Target, holo-[acyl-carrier-protein] synthase from Clostridia: MIIGIGTDLVEVDRMEKAASRKNFMESYFTARERELFGRRNWKIQTIAGNFAVKEAVSKALGTGIGNVRLVDVEVLRDSLGKPVVHLHGYAKSHAQALGVDRIHASISHTGQQAMAFVVAEGGGM

Starting antibody Fv: VH: EVQLLESGGGLVQPGGSLRLSCAASGFEFDEYAMSWVRQAPGKGLEWVSAIFPRIHVTYYADSVKGRFTISRDNSKNTLYLQMNSLRAEDTAVYYCVKPYDADEDEDEEDRESWGRGTTVTVSS VL: QSVLTQPPSVSEAPGQRVTIACSGSSSKSLEYSVSWYQQLPGKAPTLLIYYDDQRPSGVSDRFSGSKSGTSASLAISGLQSEDEADYYCAAWDVSSNLDVFGGGTKVTVL

Modelled complex:
């Protein structure tokens, strides 16, 4: 059963500006996400894509950003390069309360934007 | 092909300053993070600093934090390391490093490249 | 501040297999990805292995990396005289967002 969907679109130039602020990377991305970015050359598209997934997950769970810390929505890649979402803290407990079993994510880029699409799934169909 | 040429090393007294440069060619400089790595005589390697592609987001080893500043001029394809308050333990060969690009590993410009290094000697 | 420990030297006869261990000072030292570098005498280092076990294009399949628990390993099969070099492991360091190198291992071909 689909419990929620979310989409988000992140402008690359806005992400560059945000990333230039002191402590932005540490405030919004886990150590494993920062390792992922470093191994991908700190490419802004990778950073923007992860950020878009975090926002899309917050929308899919229906909480908005104020209740879910974006650092608690960890976005990694599996061996095939597909986004994998791990929830921590309040984001995790809230998803469990909604009956969410799985979060599916997809990322697309242009040269100027990153877009994420998220489906929160739970129970049967 | 990919070339990284460091310059600006030399002999300097403790407490002095040097500015290292790395002239880069053969790749899209502004699309790569760049780094400095050093090796003290007869010793191992130390990752000193890194800077993001396109923008001035920087990381430093604890051993140099507050004393060294990495920067880049993407219009000149040049990486810099400003070294202040130099100490004897900063004596090393300093390498400019272009990282490996696993997403584009089909030719030589995608490989990780190190310059020949420039020597910094801090001695009275 | 991770500390990565490597044996100072290893040696083997030509054609044999040599393995270089890399271990952290704590259980979290190798939690993140490990790279391996070769440094020929008088030369700058070159990347052999990234992301624990991946080879960049152009690196011989005689070199292989592995990681199990808190230990990483570089293996060199079919040892040749041109493999005489210093070998360094490096691992991601959370506190600096940079890699930290091991102390290096000198490989001697007997």

The site is mostly helical and rich in charges, including target Arg32, Arg34, Glu35 and Arg39, which face the light chain. A target loop presents Asn41, Trp42 and Lys43 to the heavy chain, with Trp42 touching both chains.

Residues are numbered sequentially along each chain, and the parent sequence is the best design so far. All structures and binding changes here are computed predictions, not laboratory measurements.

## Mutant 1

What happens on changing heavy-chain Asp103 to Ser and light-chain Trp92 to Asp?

Result: Predicted affinity is much lower. In the parent sequence, Asp103 forms a salt bridge with target Lys43, and Trp92 rests against target Arg34, Glu35 and Trp42. The mutant cannot be placed reliably on the target; losing the charge pair, the broad ring or both could be responsible.

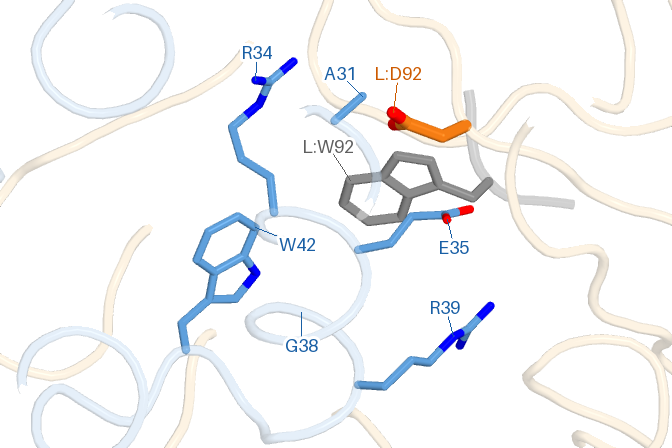
Light-chain Trp92 to Asp, with the old side chain gray, the new one orange, and target residues including Arg34, Glu35 and Trp42 blue. Each close-up shows one of several predicted models, with close polar atoms joined by dashes; some don't hold up in repeat predictions, and the text doesn't count them.

## Mutant 2

What does heavy-chain Pro53 to Ile do?

Result: This replacement is predicted to diminish binding sharply. Pro53, in CDR-H2, lies against target Trp42, and with isoleucine no dependable binding arrangement emerges. Proline's compact, rigid ring may shape the loop in a way that a branched side chain cannot.

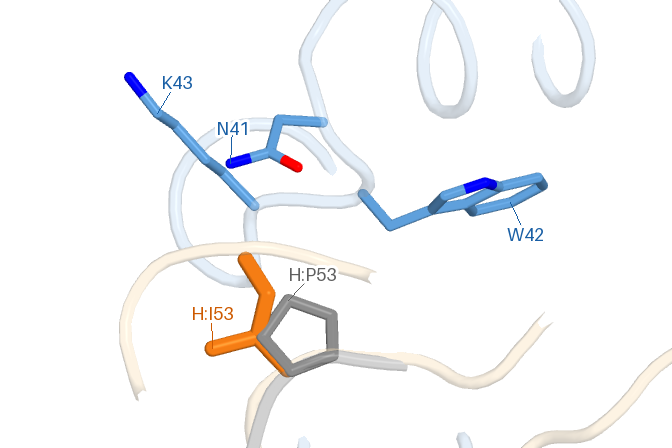
Heavy-chain Pro53 to Ile, with target Asn41, Trp42 and Lys43.

## Mutant 3

How do heavy-chain Val57 to Ile and Tyr59 to Arg fare together?

Result: They are expected to reduce affinity. Ile57 fits more closely against target Ala19 and Ser20 than valine does, but Arg59 gives up tyrosine's contact with target Trp42 and only grazes Met25 and Glu26. Heavy-chain Asp103 also loses its salt bridge to target Lys43. These losses appear to outweigh the gains, which include a backbone hydrogen bond between heavy-chain Tyr100 and target Asn41.

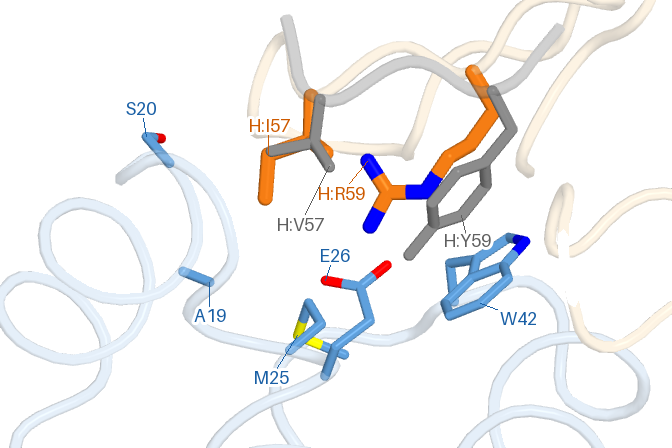
Heavy-chain Val57 to Ile and Tyr59 to Arg, with target Ala19, Ser20, Met25, Glu26 and Trp42.

## Mutant 4

What if heavy-chain Tyr59 to Arg comes with light-chain Ser33 to Trp?

Result: The pair is predicted to destabilize the complex severely. It removes both a ring that touches target Trp42 and a small hydroxyl that hydrogen-bonds to target Glu35 and Arg39. Tryptophan may crowd the serine's space, but the modelled complex is too uncertain to show new contacts.

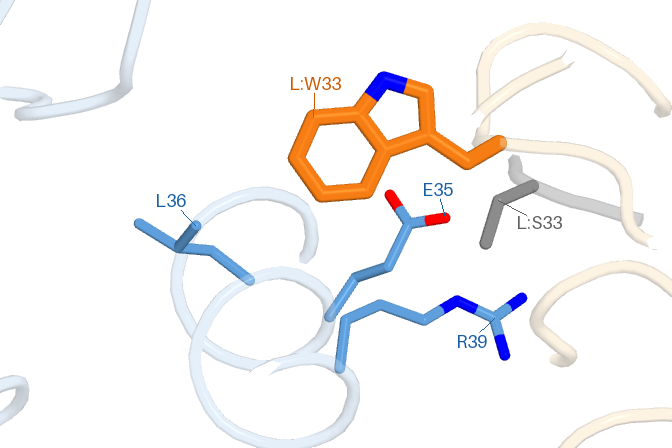
Light-chain Ser33 to Trp, with target Glu35, Leu36 and Arg39.

## Mutant 5

What is the effect of light-chain Tyr32 to Leu?

Result: It is predicted to boost binding, and this mutant becomes the parent sequence. Leucine, in CDR-L1, keeps tyrosine's contacts with target Arg32 and Glu35 but not Ala31. Light-chain Val94 gains a backbone hydrogen bond to target Arg34, light-chain Asn97 settles against that same arginine, and heavy-chain Tyr100 gains a backbone hydrogen bond to target Asn41. The smaller side chain may let the antibody seat better, although light-chain Glu31 loses its salt bridge to target Arg32.

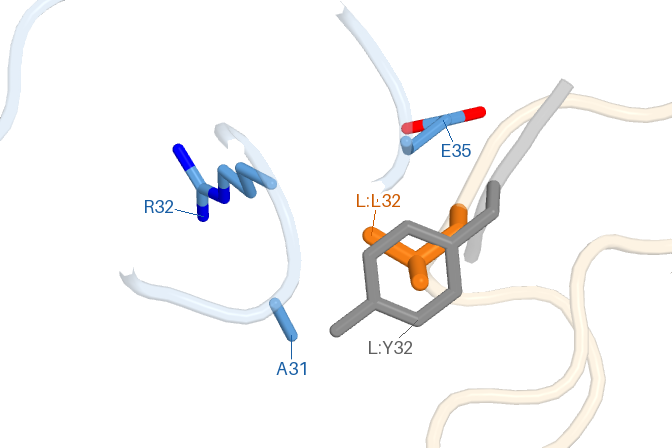
Light-chain Tyr32 to Leu, with target Ala31, Arg32 and Glu35.

## Mutant 6

What follows from heavy-chain Arg54 to Asn and light-chain Ser33 to Asp?

Result: Predicted affinity is far lower. Arg54 only brushes target Glu16, and Asn54 finds no lasting partner. Asp33 keeps the backbone hydrogen bond to target Glu35 but loses serine's side-chain bonds to Glu35 and Arg39. It also brings a negative charge next to Glu35, probably causing repulsion.

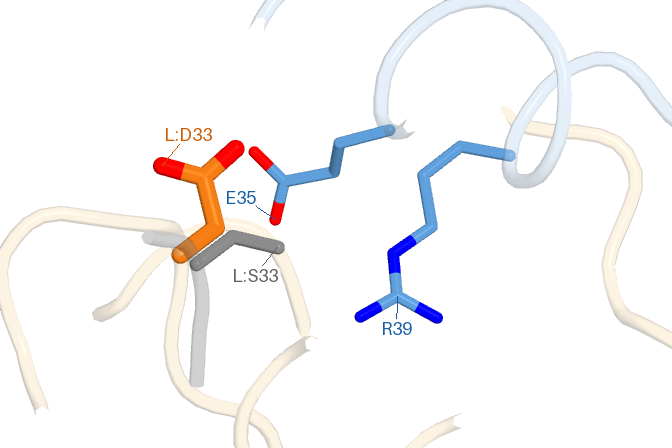
Light-chain Ser33 to Asp, with target Glu35 and Arg39.

## Mutant 7

How does heavy-chain Arg54 to Ser fare alone?

Result: The replacement is expected to reduce affinity. Serine contacts target Glu16 more than arginine does, while heavy-chain Ile55 loses contact with that glutamate and heavy-chain Val57 gains contact with target Ala19. These exchanges do not clearly explain the outcome, though removing a positive charge near Glu16 may matter.

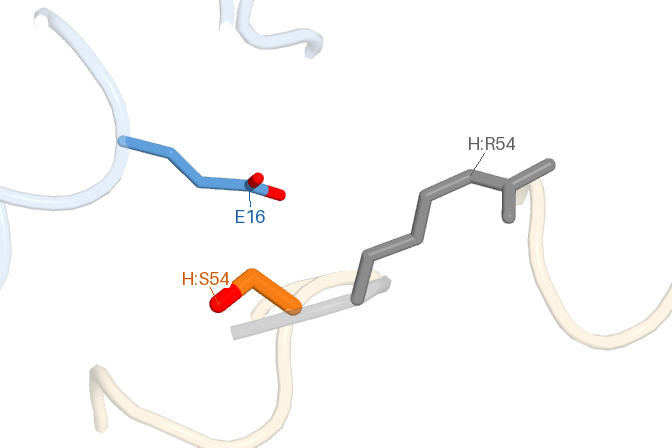
Heavy-chain Arg54 to Ser, with target Glu16.

## Mutant 8

What about heavy-chain Tyr32 to Phe with light-chain Ser33 to Glu?

Result: Together they are predicted to diminish binding greatly. Phenylalanine preserves the CDR-H1 contact with target Asn41. Glu33 makes backbone hydrogen bonds to target Glu35 and Arg39, but lacks serine's side-chain bonds and puts like charges close together at Glu35. That seems the likelier cause, though neither replacement is tested alone.

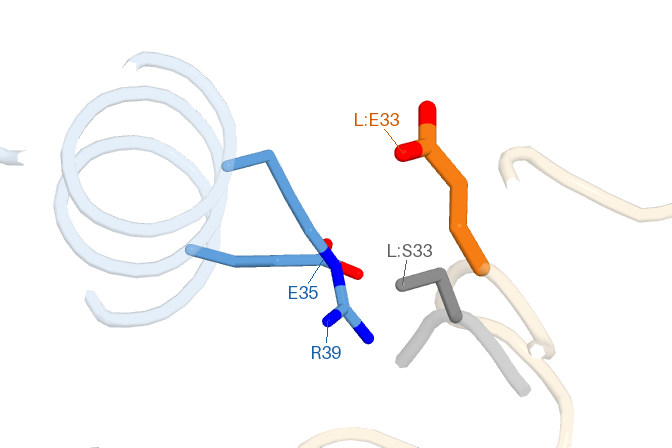
Light-chain Ser33 to Glu, with target Glu35 and Arg39.

## Mutant 9

What do heavy-chain Val57 to Thr and Tyr59 to Ser do?

Result: A large destabilization of the complex is predicted. Thr57, like valine, merely skims target Ala19 and Ser20, while Ser59 no longer reaches target Trp42. Heavy-chain Ile55 gains a backbone hydrogen bond to target Ser20, but heavy-chain Ala33 and Tyr100 lose contacts with target Asn41, as does light-chain Trp92 with target Arg34. Removing the ring may loosen the wider interface.

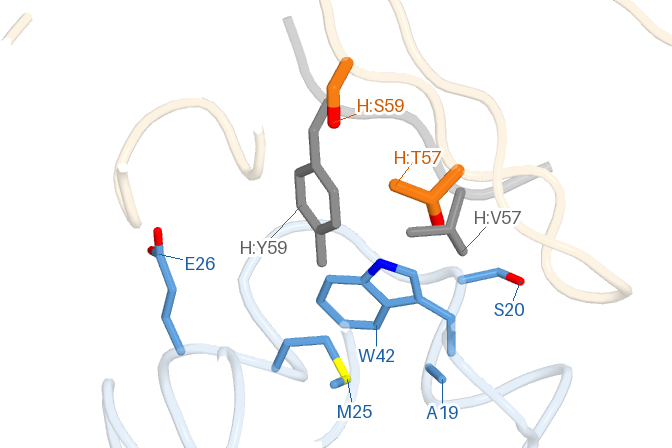
Heavy-chain Val57 to Thr and Tyr59 to Ser, with target Ala19, Ser20, Met25, Glu26 and Trp42.

## Mutant 10

What happens when heavy-chain Val57 to Ala accompanies light-chain Ser33 to Glu?

Result: Predicted affinity is much lower. Position 57 stays on the fringe of target Ala19 and Ser20. Glu33 retains only the backbone hydrogen bond to target Glu35, and light-chain Asn97 loses its packing against target Arg34. No close approach of like charges appears here, so the missing serine hydrogen bonds may be costly in themselves.

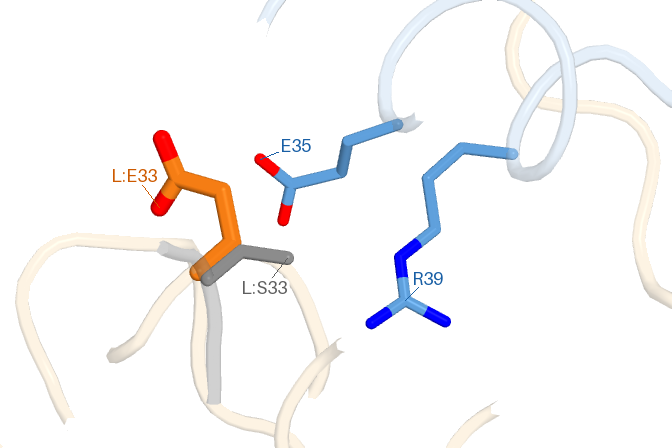
Light-chain Ser33 to Glu, shown beside target Glu35 and Arg39.

## Mutant 11

What is the effect of light-chain Trp92 to His?

Result: It is expected to reduce affinity substantially. In the parent sequence, this CDR-L3 tryptophan spans target Arg34, Glu35, Gly38, Arg39 and Trp42, whereas histidine reaches only Glu35. Other contacts rearrange: target Arg39 hydrogen-bonds to light-chain Ser35 instead of Ser33, and target Asn41 to heavy-chain Glu31 instead of Tyr100. The smaller ring apparently cannot cover this surface.

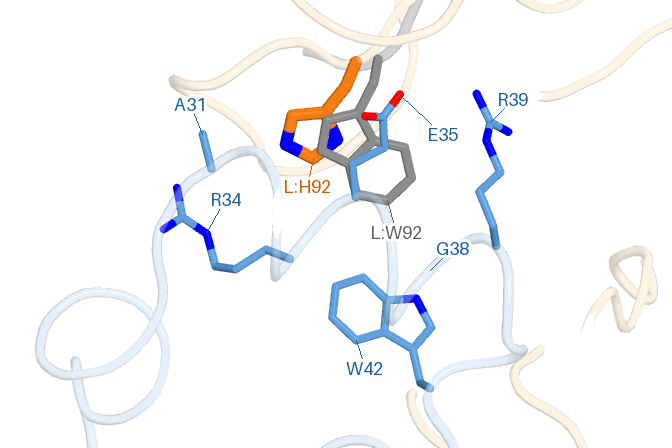
Light-chain Trp92 to His, with target Arg34, Glu35, Gly38, Arg39 and Trp42.

## Mutant 12

How do heavy-chain Tyr59 to Phe and Tyr100 to Trp fare?

Result: Predicted affinity is essentially unchanged, and the parent sequence stays. Phe59 still lies against target Trp42, suggesting that the ring matters more than the hydroxyl. Trp100, in CDR-H3, loses the backbone hydrogen bond to target Asn41 and makes only glancing contact with Asn41 and Arg39.

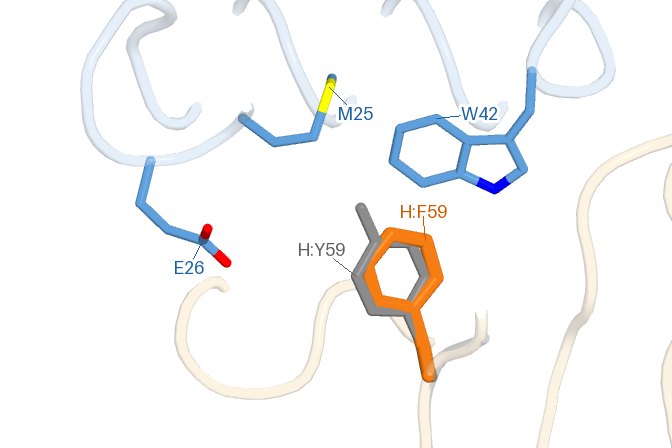
Heavy-chain Tyr59 to Phe, with target Met25, Glu26 and Trp42.

## Mutant 13

What does heavy-chain Phe52 to Met do?

Result: It is predicted to diminish binding. Methionine keeps contact with target Trp42 and adds target Met25, while heavy-chain Tyr100 loses its backbone hydrogen bond to target Asn41. A flat, rigid ring probably suits Trp42 better than a flexible chain does.

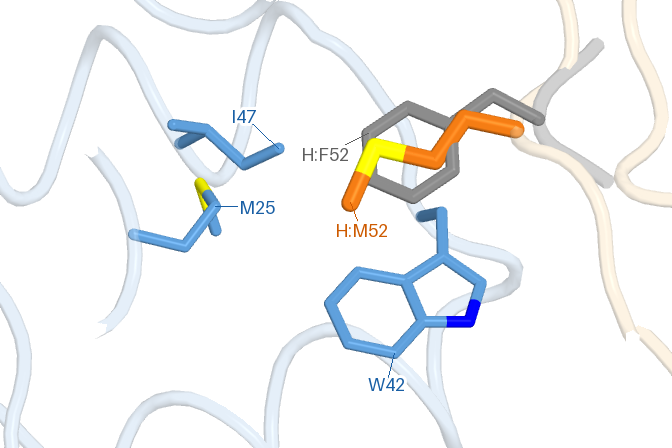
Heavy-chain Phe52 to Met, with target Met25, Trp42 and Ile47.

## Mutant 14

What follows from heavy-chain Tyr32 to Trp and light-chain Val94 to Ser?

Result: The pair is expected to enhance affinity, and both replacements are kept. Trp32 still rests on target Asn41, and Ser94 preserves valine's contact with target Ala31 and backbone hydrogen bond to target Arg34. Elsewhere in the heavy chain, Arg54 gains a salt bridge to target Glu16, Val57 meets target Ala19, and Glu31 takes over from Tyr100 in making a backbone hydrogen bond to target Asn41. The benefit may be indirect and cannot be assigned to either replacement.

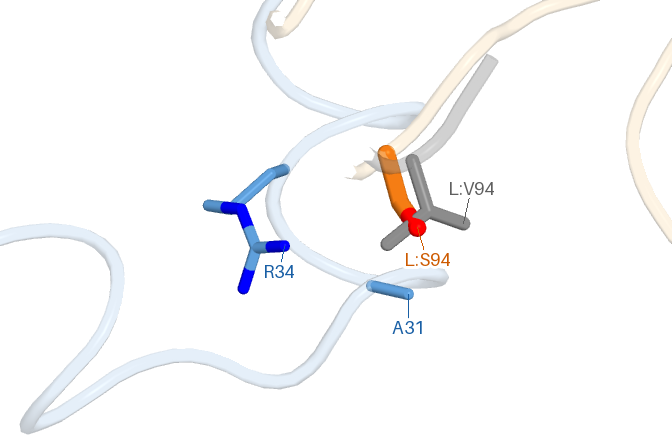
Light-chain Val94 to Ser, with target Ala31 and Arg34.

## What this target wants

The best design is mutant 14, which carries light-chain Tyr32 to Leu, light-chain Val94 to Ser and heavy-chain Tyr32 to Trp. Its predicted affinity is much higher than the starting design's, and its interface is modelled with confidence.

Final sequence: VH: EVQLLESGGGLVQPGGSLRLSCAASGFEFDEWAMSWVRQAPGKGLEWVSAIFPRIHVTYYADSVKGRFTISRDNSKNTLYLQMNSLRAEDTAVYYCVKPYDADEDEDEEDRESWGRGTTVTVSS VL: QSVLTQPPSVSEAPGQRVTIACSGSSSKSLELSVSWYQQLPGKAPTLLIYYDDQRPSGVSDRFSGSKSGTSASLAISGLQSEDEADYYCAAWDSSSNLDVFGGGTKVTVL

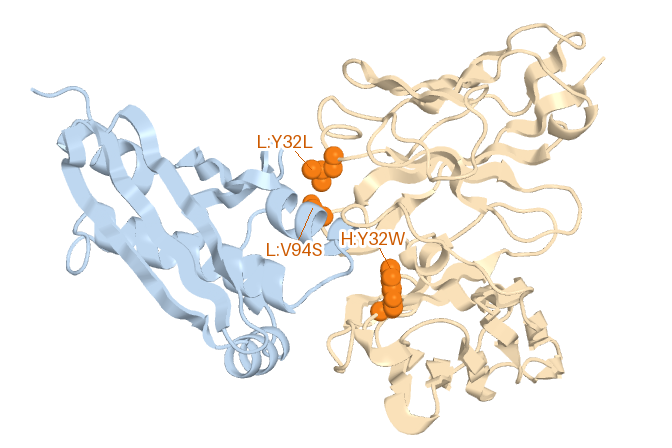
The final complex, with the target pale blue, the binder pale orange and side chains that differ from the start as orange spheres.

The predictions favor rings around target Trp42: heavy-chain Phe52, Pro53 and Tyr59 (or possibly Phe), together with the broad light-chain Trp92. At target Glu35 and Arg39, they favor the small, neutral, hydrogen-bonding light-chain Ser33, with leucine rather than tyrosine beside it at position 32. They also favor heavy-chain Arg54 near target Glu16, and heavy-chain Trp32 paired with light-chain Ser94.

In the final model, acidic residues meet the target's basic patch. Heavy-chain Asp101, Asp103 and Glu104 pair with target Lys43, Asp103 also with target Arg40, and light-chain Asp99 with target Arg39, though no mutant isolates their contributions.

The predictions argue against shrinking or removing the rings around target Trp42, and against acidic or bulky residues at light-chain position 33, although those appear only in double mutants. Target Arg39 may make an acid look attractive there, but target Glu35 is also close by.